The target is a Myb/SANT-like DNA-binding domain-containing protein from Glomeromycetes, possibly a single domain of it.

Target sequence: MVEWTDSQIRILIDERRNRNDEYHNFGRNRIRFWDSIATRINQEHNTSFNGYQCKEKFMNLVRDYNDQIFFAYV

Starting nanobody, numbered sequentially like the target: QVQLVESGGGSVQAGGSLRLSCAASGSTSSILVMGWFRQAPGKEREGVAALIPFFGVTYYADSVKGRFTVSLDNAKNTVYLQMNSLKPEDTALYYCAAAVKPRGGRFSPESYDYWGQGTQVTVSA

Co-folded model of the target and the binder:
């Protein structure tokens, strides 16, 4: 149920990257931003992700990328 | 092989705002991290903000959190630093930097391969 396909991950990354100003303007309620991405993925792929799963997946992808780029995370 | 050109520096009164630009050219697809640094007279160059273009994720030094915002315009290969609520302590020469190889920390100048010439920001009381 929480397995991500490459195309779903691409939507996740592209949405967060392309809507960066919107993400920062949500202020204290950024989970609604992630919910909107989950809705799009669910509609296109007939899945049942929620915003928390999108946030967690994105943060894990970023962490893995940082571990490959930097010897020591600050 | 990457060229960086800063612009948008100037003088403002405390509480004011400025927006810096960093136009990147050359092998821009090789850039892993973009960074903003500043150096005040008599001080060490310090990291201010960083951006990972692939994810659009940004990082900020504690001294500027909530006041400064980094953004990226992919179509123009240009990174912006929006500086709000400026203080006299923000007075410095501001540099844009790009890293194409993994090494060191994101706010360590040694982590970055290419540098712009800098743009001056002066904040008067």
């Amino acid at each position: 149920m929480v397995e991500w396909t490459d195309s779903q991950i691409r939507i996740l990354i592209d949405e967060r990257r392309n809507r960066n100003d919107e993400y920062h303007n949500f202020g204290r309620n950024r989970i609604r931003f992630w919910d909107s991405i989950a809705t799009r993925i669910n509609q296109e792929h007939n899945t049942s992700f929620n915003g928390y799963q999108c946030k967690e997946k994105f943060m894990n992808l970023v962490r893995d990328y940082n571990d490959q780029i930097f010897f020591a995370y600050v | 092989q990457v060229q960086l050109v800063e612009s948008g520096g100037g003088s403002v009164q405390a509480g004011g705002s400025l927006r810096l630009s960093c136009a990147a050219s050359g092998s821009t697809s090789s850039i892993l991290v973009m960074g903003w640094f500043r150096q005040a007279p008599g001080k060490e160059r310090e990291g201010v903000a960083a951006l990972i273009p692939f994810f659009g994720v940004t990082y900020y030094a504690d001294s500027v959190k909530g006041r400064f915002t980094v953004s990226l315009d992919n179509a123009k290969n240009t990174v912006y630093l929006q500086m709000n609520s400026l203080k006299p302590e923000d007075t410095a020469l501001y540099y844009c930097a790009a890293a194409v190889k993994p090494r060191g920390g994101r706010f360590s100048p040694e982590s970055y391969d290419y540098w712009g010439q800098g743009t001056q920001v002066t904040v008067s009381a």

All structures and outcomes here are computed predictions, and real binding may differ.

## Variant 1: I52L

Binder Ile52, in CDR2, packs against target Tyr65. The predicted result of I52L is enhanced binding, and it becomes the incumbent. Leucine keeps the contact, and the backbone of binder Leu32 gains a hydrogen bond to Tyr65. Moving the branch point outward may ease the fit against the ring.

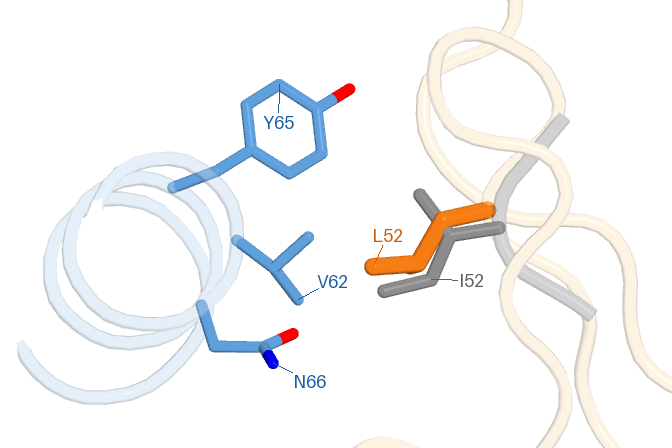
I52L near Tyr65 and Asn66, with the old side chain gray, the new one orange and target residues blue. Throughout, dashed lines are the polar contacts of just the one model drawn; only those that persist from model to model count as bonds in the text.

## Variant 2: L32F+R106Y

Binder Leu32, in CDR1, contacts target Tyr65 and Ile69; Arg106, in CDR3, hydrogen-bonds to target Asn66 and rests on Phe70. L32F+R106Y decreases predicted affinity and is dropped. The pose shifts: Phe32 lies against Tyr65 and Asn66, Tyr106 holds only Asn66, and binder Leu52, Val57 and Tyr59 lose contacts. Either new ring could be displacing CDR2.

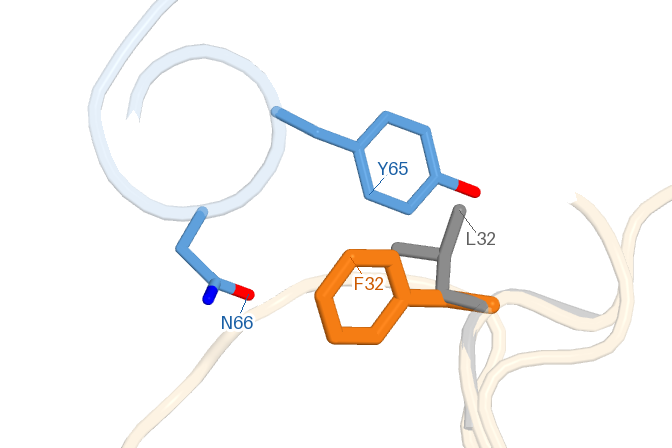
L32F near Tyr65 and Asn66, with the old binder superimposed on the new pose.

## Variant 3: F54R+R103K

Binder Phe54 packs on target Ile13, and its backbone bonds to Arg17; binder Arg103 pairs backbones with target Ile69. F54R+R103K is predicted to bind better and becomes the incumbent. Arg54 keeps the Arg17 bond and lies against Tyr65, Lys103 has no lasting contact, and binder Pro102 reaches Phe70. Arginine may suit the aromatic ring, though neither mutation is isolated.

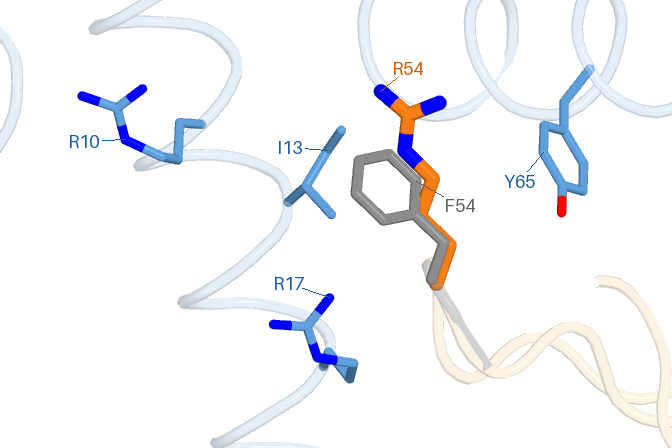
F54R with target Ile13, Arg17 and Tyr65.

## Variant 4: Y59L

Binder Tyr59, in CDR2, hydrogen-bonds to target Asn66. With Y59L, the model expects much weaker binding, so tyrosine stays. Leucine makes no stable contact, probably because it lacks both the reach and the hydroxyl.

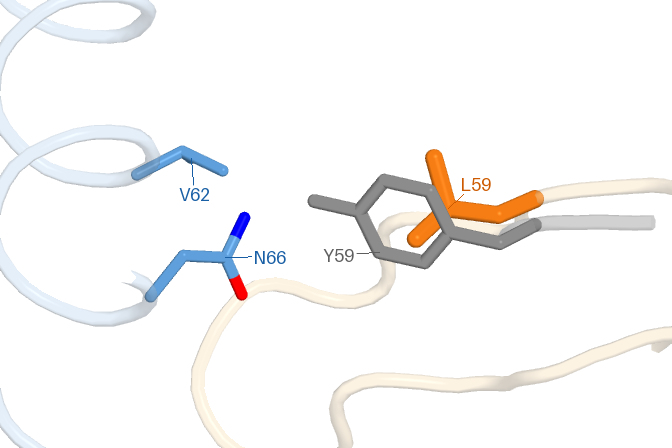
Y59L with target Val62 and Asn66.

## Variant 5: A99Q

Binder Ala99, in CDR3, has no consistent target contact. With A99Q in place, predicted binding is about the same, and the incumbent stands. Glutamine grazes target Ile69 and binder Gly104 pairs backbones with it, but Pro102 leaves Phe70. These changes may cancel.

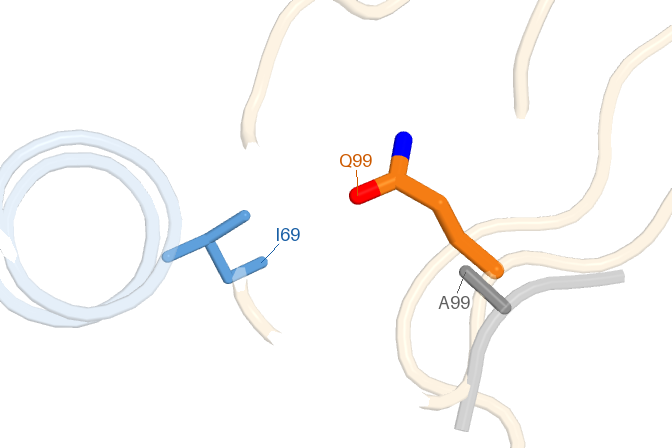
A99Q beside target Ile69.

## Variant 6: L32K+G105R

Binder Leu32 packs on target Tyr65 and Ile69, with a backbone bond to Tyr65; Gly105, in CDR3, skims target Phe70. For L32K+G105R, the model expects binding to hold, and the pair is not adopted. Lys32 retains only the Tyr65 packing, while Arg105 brushes Phe70 and Phe71. Both positions seem to tolerate a flexible cation.

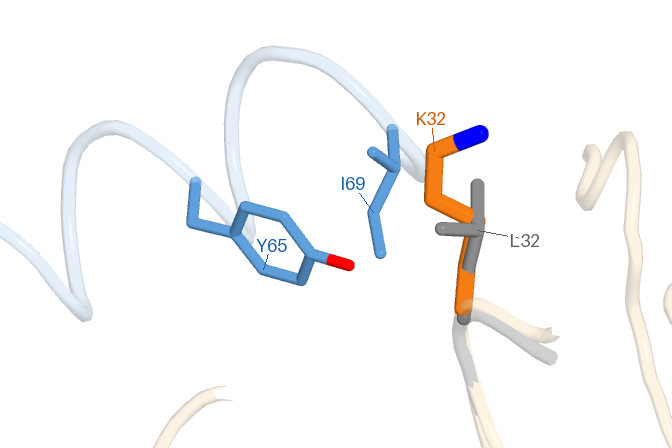
L32K with target Tyr65 and Ile69.

## Variant 7: G56R+G105N

Binder Gly56, in CDR2, lightly touches target Arg16, Arg17 and Asn20, and Gly105 skims Phe70. G56R+G105N brings a large predicted impairment and is discarded. No reliable pose emerges. Repulsion between Arg56 and the target arginines is plausible, but Asn105 may contribute.

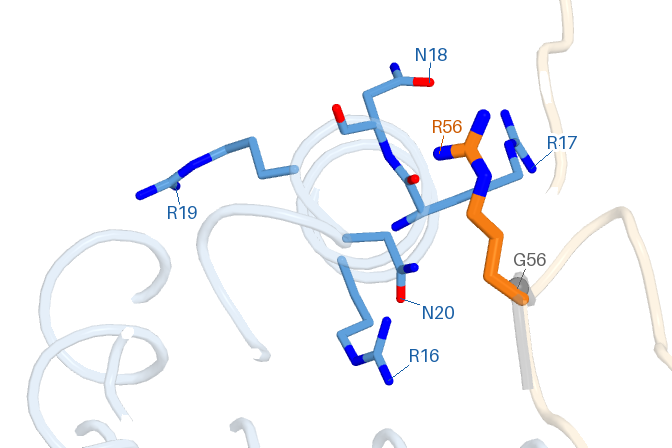
G56R superimposed on the earlier pose, near Arg16, Arg17 and Asn20.

## Variant 8: G56L+A99Q+G105R

Binder Gly56 and Gly105 have only those glancing contacts, and Ala99 has no steady one. G56L+A99Q+G105R increases predicted affinity, and all three carry forward. Leu56 packs on target Arg17 and Asn20, Gln99 bonds to the Ile69 backbone, and Arg105 brushes Phe70 through Ala72. The backbones of binder Pro53 and Lys103 bond to Arg17 and Ile69 respectively, while Pro102 leaves Phe70. Leucine covering the aliphatic stem of Arg17 may help, although it is not tested alone.

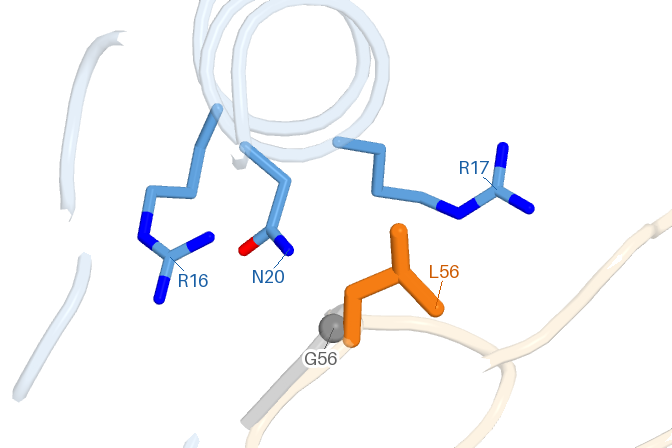
G56L with target Arg16, Arg17 and Asn20.

## Variant 9: F55W

Binder Phe55, in CDR2, sits among target Ile13, Phe58, Leu61, Val62 and Tyr65. F55W is predicted to bind far worse than the incumbent and is dropped. Tryptophan reaches the same residues, but the pose moves and binder Arg106 loses its Asn66 bond. The indole is probably too large for this hydrophobic pocket.

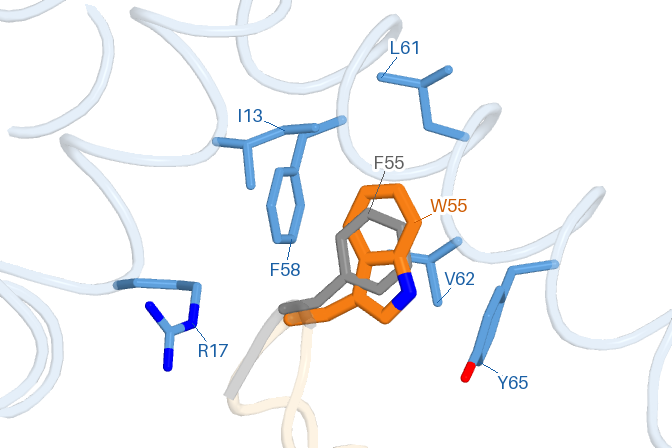
F55W among target Ile13, Phe58, Leu61, Val62 and Tyr65.

## Variant 10: F55M+L56D+R106W

Binder Phe55 fills that pocket, Leu56 covers target Arg17 and Asn20, and Arg106 holds target Asn66 and Phe70. With F55M+L56D+R106W, binding is expected to be much weaker, and none is kept. The model cannot place the binder confidently. Aspartate's charge complements the target arginines but does not rescue a combination that alters several anchors at once.

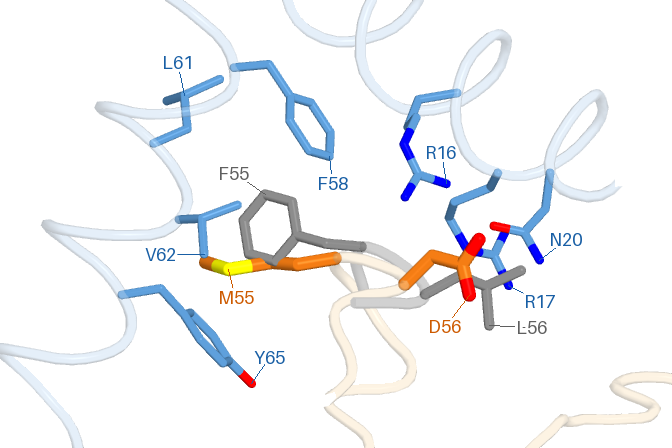
F55M and L56D superimposed on the earlier pose, near Arg17, Phe58 and Tyr65.

## Variant 11: L52Q+R105A

Binder Leu52 rests on target Tyr65, and Arg105 grazes target Phe70 through Ala72. With L52Q+R105A in place, predicted binding is far weaker, so the incumbent stands. The pose is uncertain. A polar amide replacing hydrophobic packing is the likelier cause, but the mutations are not separated.

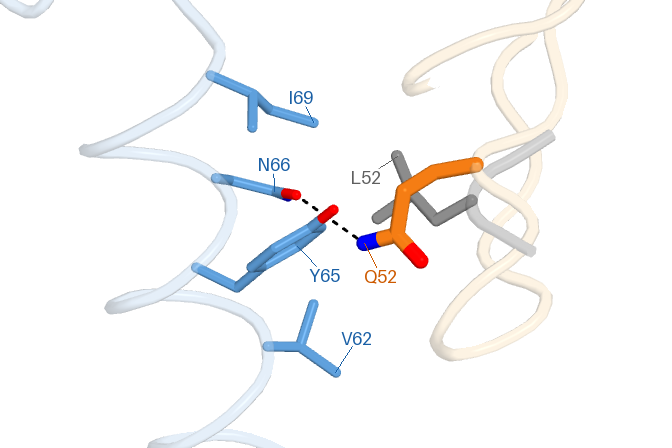
L52Q with target Val62, Tyr65, Asn66 and Ile69.

## Variant 12: R106L

Binder Arg106 hydrogen-bonds to target Asn66 and packs on Phe70. For R106L, the model expects binding to fall, and arginine stays. Leucine preserves only the packing, suggesting that the polar tip matters too.

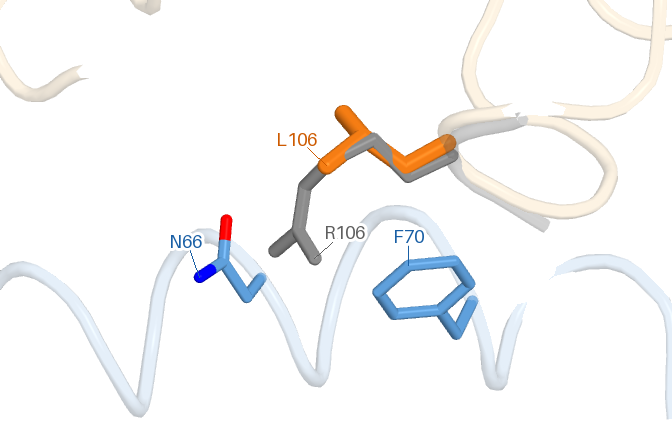
R106L with target Asn66 and Phe70.

## Variant 13: R54N

Binder Arg54 lies against target Tyr65, and its backbone bonds to Arg17. R54N causes a large predicted impairment and is discarded. No dependable pose is found; asparagine may be too short to cover Tyr65.

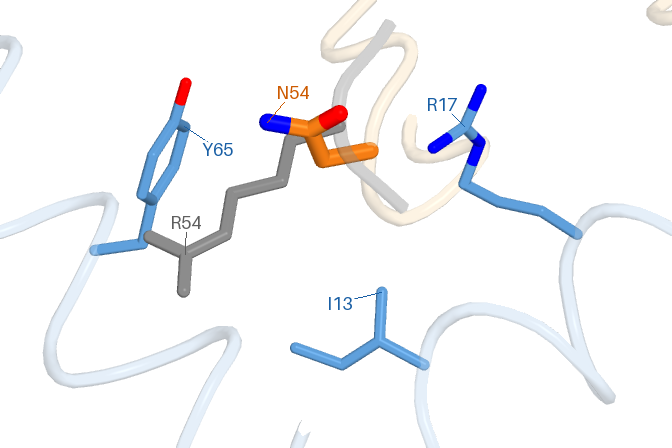
R54N with target Ile13, Arg17 and Tyr65.

## Variant 14: L32N

Binder Leu32 packs on target Ile69 and bonds to Tyr65 through its backbone. L32N raises predicted affinity and becomes the incumbent. Asn32 keeps the Ile69 contact without the Tyr65 bond, and binder Val33 now also reaches Ile69. The slightly smaller side chain may let CDR1 settle closer.

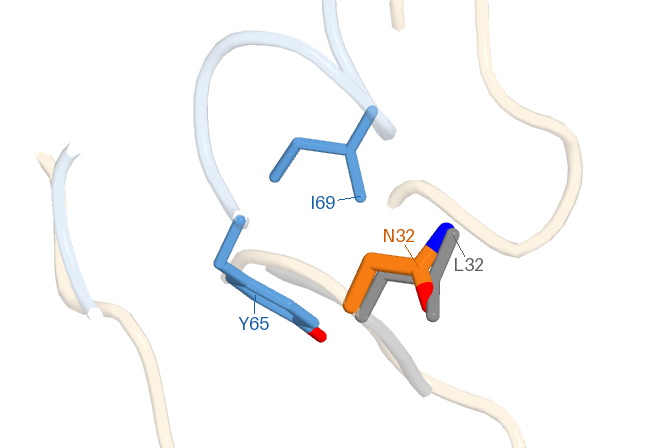
L32N with target Tyr65 and Ile69.

## Variant 15: G104L

Binder Gly104, in CDR3, pairs backbones with target Phe71. G104L is predicted to bind far worse and is dropped. Leucine only brushes target Phe70, Phe71 and Tyr73, the Phe71 bond passes to binder Lys103, and Val33 leaves Ile69. The loop probably needs glycine's compactness or flexibility here.

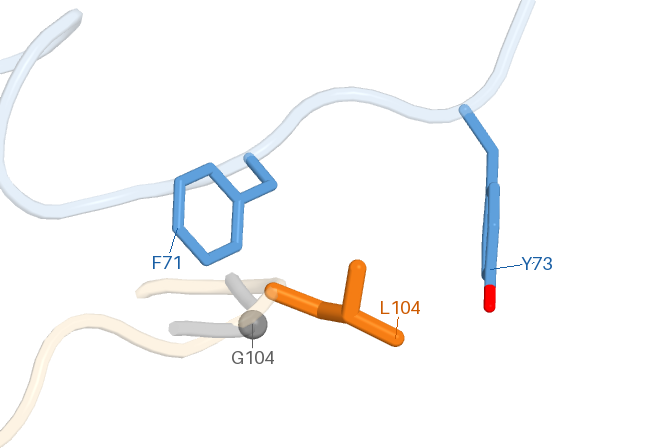
G104L with target Phe71 and Tyr73.

## Variant 16: N32L+R54K

Binder Asn32 contacts target Ile69, while Arg54 holds target Arg17 and Tyr65. With N32L+R54K, binding is expected to be much weaker, and neither is kept. Leu32 regains its Tyr65 bond, Val33 leaves Ile69, and Lys54 retains Tyr65 but loses the Arg17 bond. The drop exceeds the earlier gain from L32N, suggesting that positive charge alone cannot replace arginine.

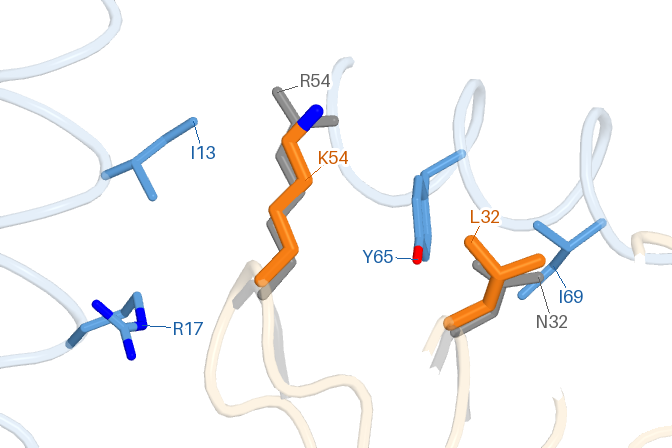
R54K and N32L with target Ile13, Arg17, Tyr65 and Ile69.

## Variant 17: N32F+L56F+Y59F

Binder Asn32 touches target Ile69, Leu56 covers Arg17 and Asn20, and Tyr59 bonds to Asn66. With N32F+L56F+Y59F in place, predicted binding is far weaker, so the incumbent stands. Phe32 and Phe56 keep the same partners, but Phe59 merely grazes Asn66 and binder Val33 leaves Ile69. The missing hydroxyl fits the Y59L result, though added bulk may also matter.

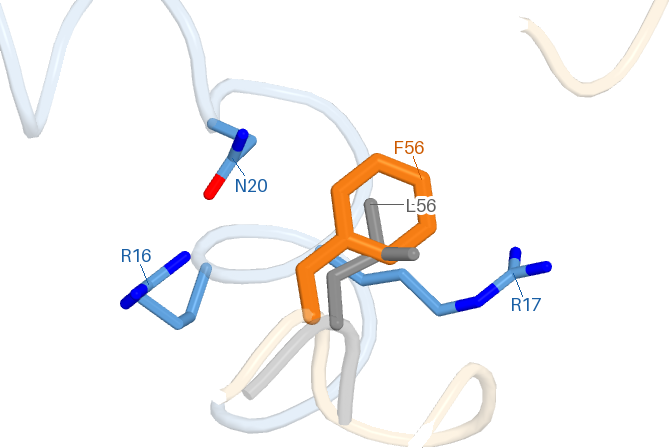
L56F with target Arg16, Arg17 and Asn20.

## Variant 18: R106F

Binder Arg106 bridges target Asn66 and Phe70. For R106F, the model expects binding to fall sharply, and arginine stays. Phe106 rests on Asn66 without a hydrogen bond and leaves Phe70. Binder Lys103 reaches target Tyr73, but Asn32 and Val33 lose their packing. The rigid ring seems to disturb CDR1 as well.

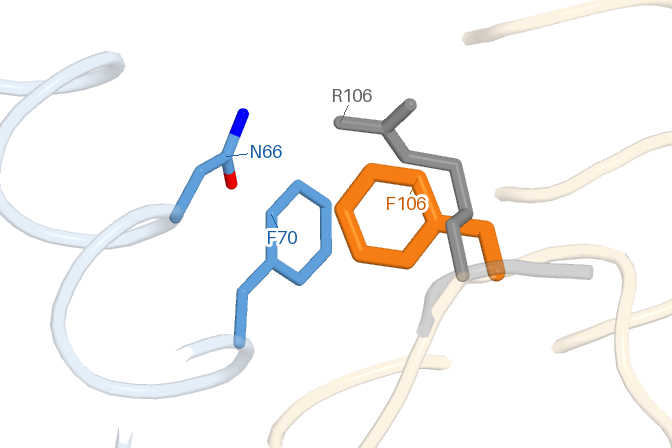
R106F with target Asn66 and Phe70.

## What the target favors

The best design is variant 14, carrying L32N+I52L+F54R+G56L+A99Q+G105R. It is predicted to bind far better than the start, with a confidently modelled interface.

Final sequence: QVQLVESGGGSVQAGGSLRLSCAASGSTSSINVMGWFRQAPGKEREGVAALLPRFLVTYYADSVKGRFTVSLDNAKNTVYLQMNSLKPEDTALYYCAAQVKPKGRRFSPESYDYWGQGTQVTVSA

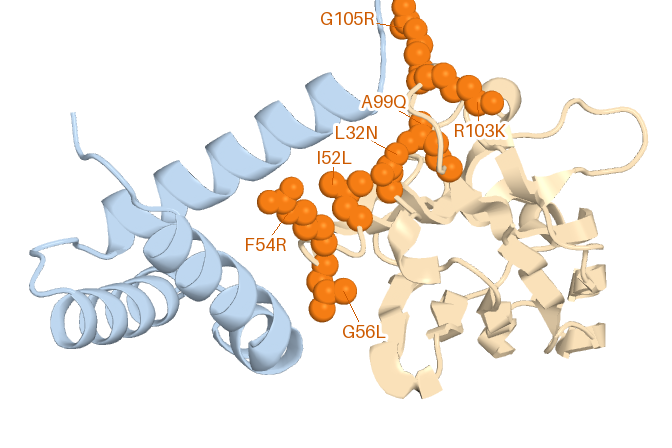
The final complex, target pale blue and binder pale orange, with side chains that differ from the start as orange spheres.

On the target's helices, the predictions favor binder Phe55 in the pocket of Ile13, Phe58, Leu61, Val62 and Tyr65, flanked by hydrophobic Leu52 and Val57. They favor Arg54 against target Tyr65 and, less certainly, Leu56 over Arg17 and Asn20. Target Asn66 calls for long hydrogen-bonding side chains, supplied by binder Tyr59 and Arg106.

Around target Ile69 through Phe71, the model prefers compact Asn32 and Val33, packing from Pro102, and hydrogen bonds to the target backbone from Gln99, Lys103 and Gly104.

The predictions argue against tryptophan at binder position 55, asparagine or lysine at 54, leucine at 104, and purely hydrophobic replacements at 59 or 106. Phenylalanine at 32, glutamine at 52 and charged residues at 56 are also suspect, though seen only in combinations.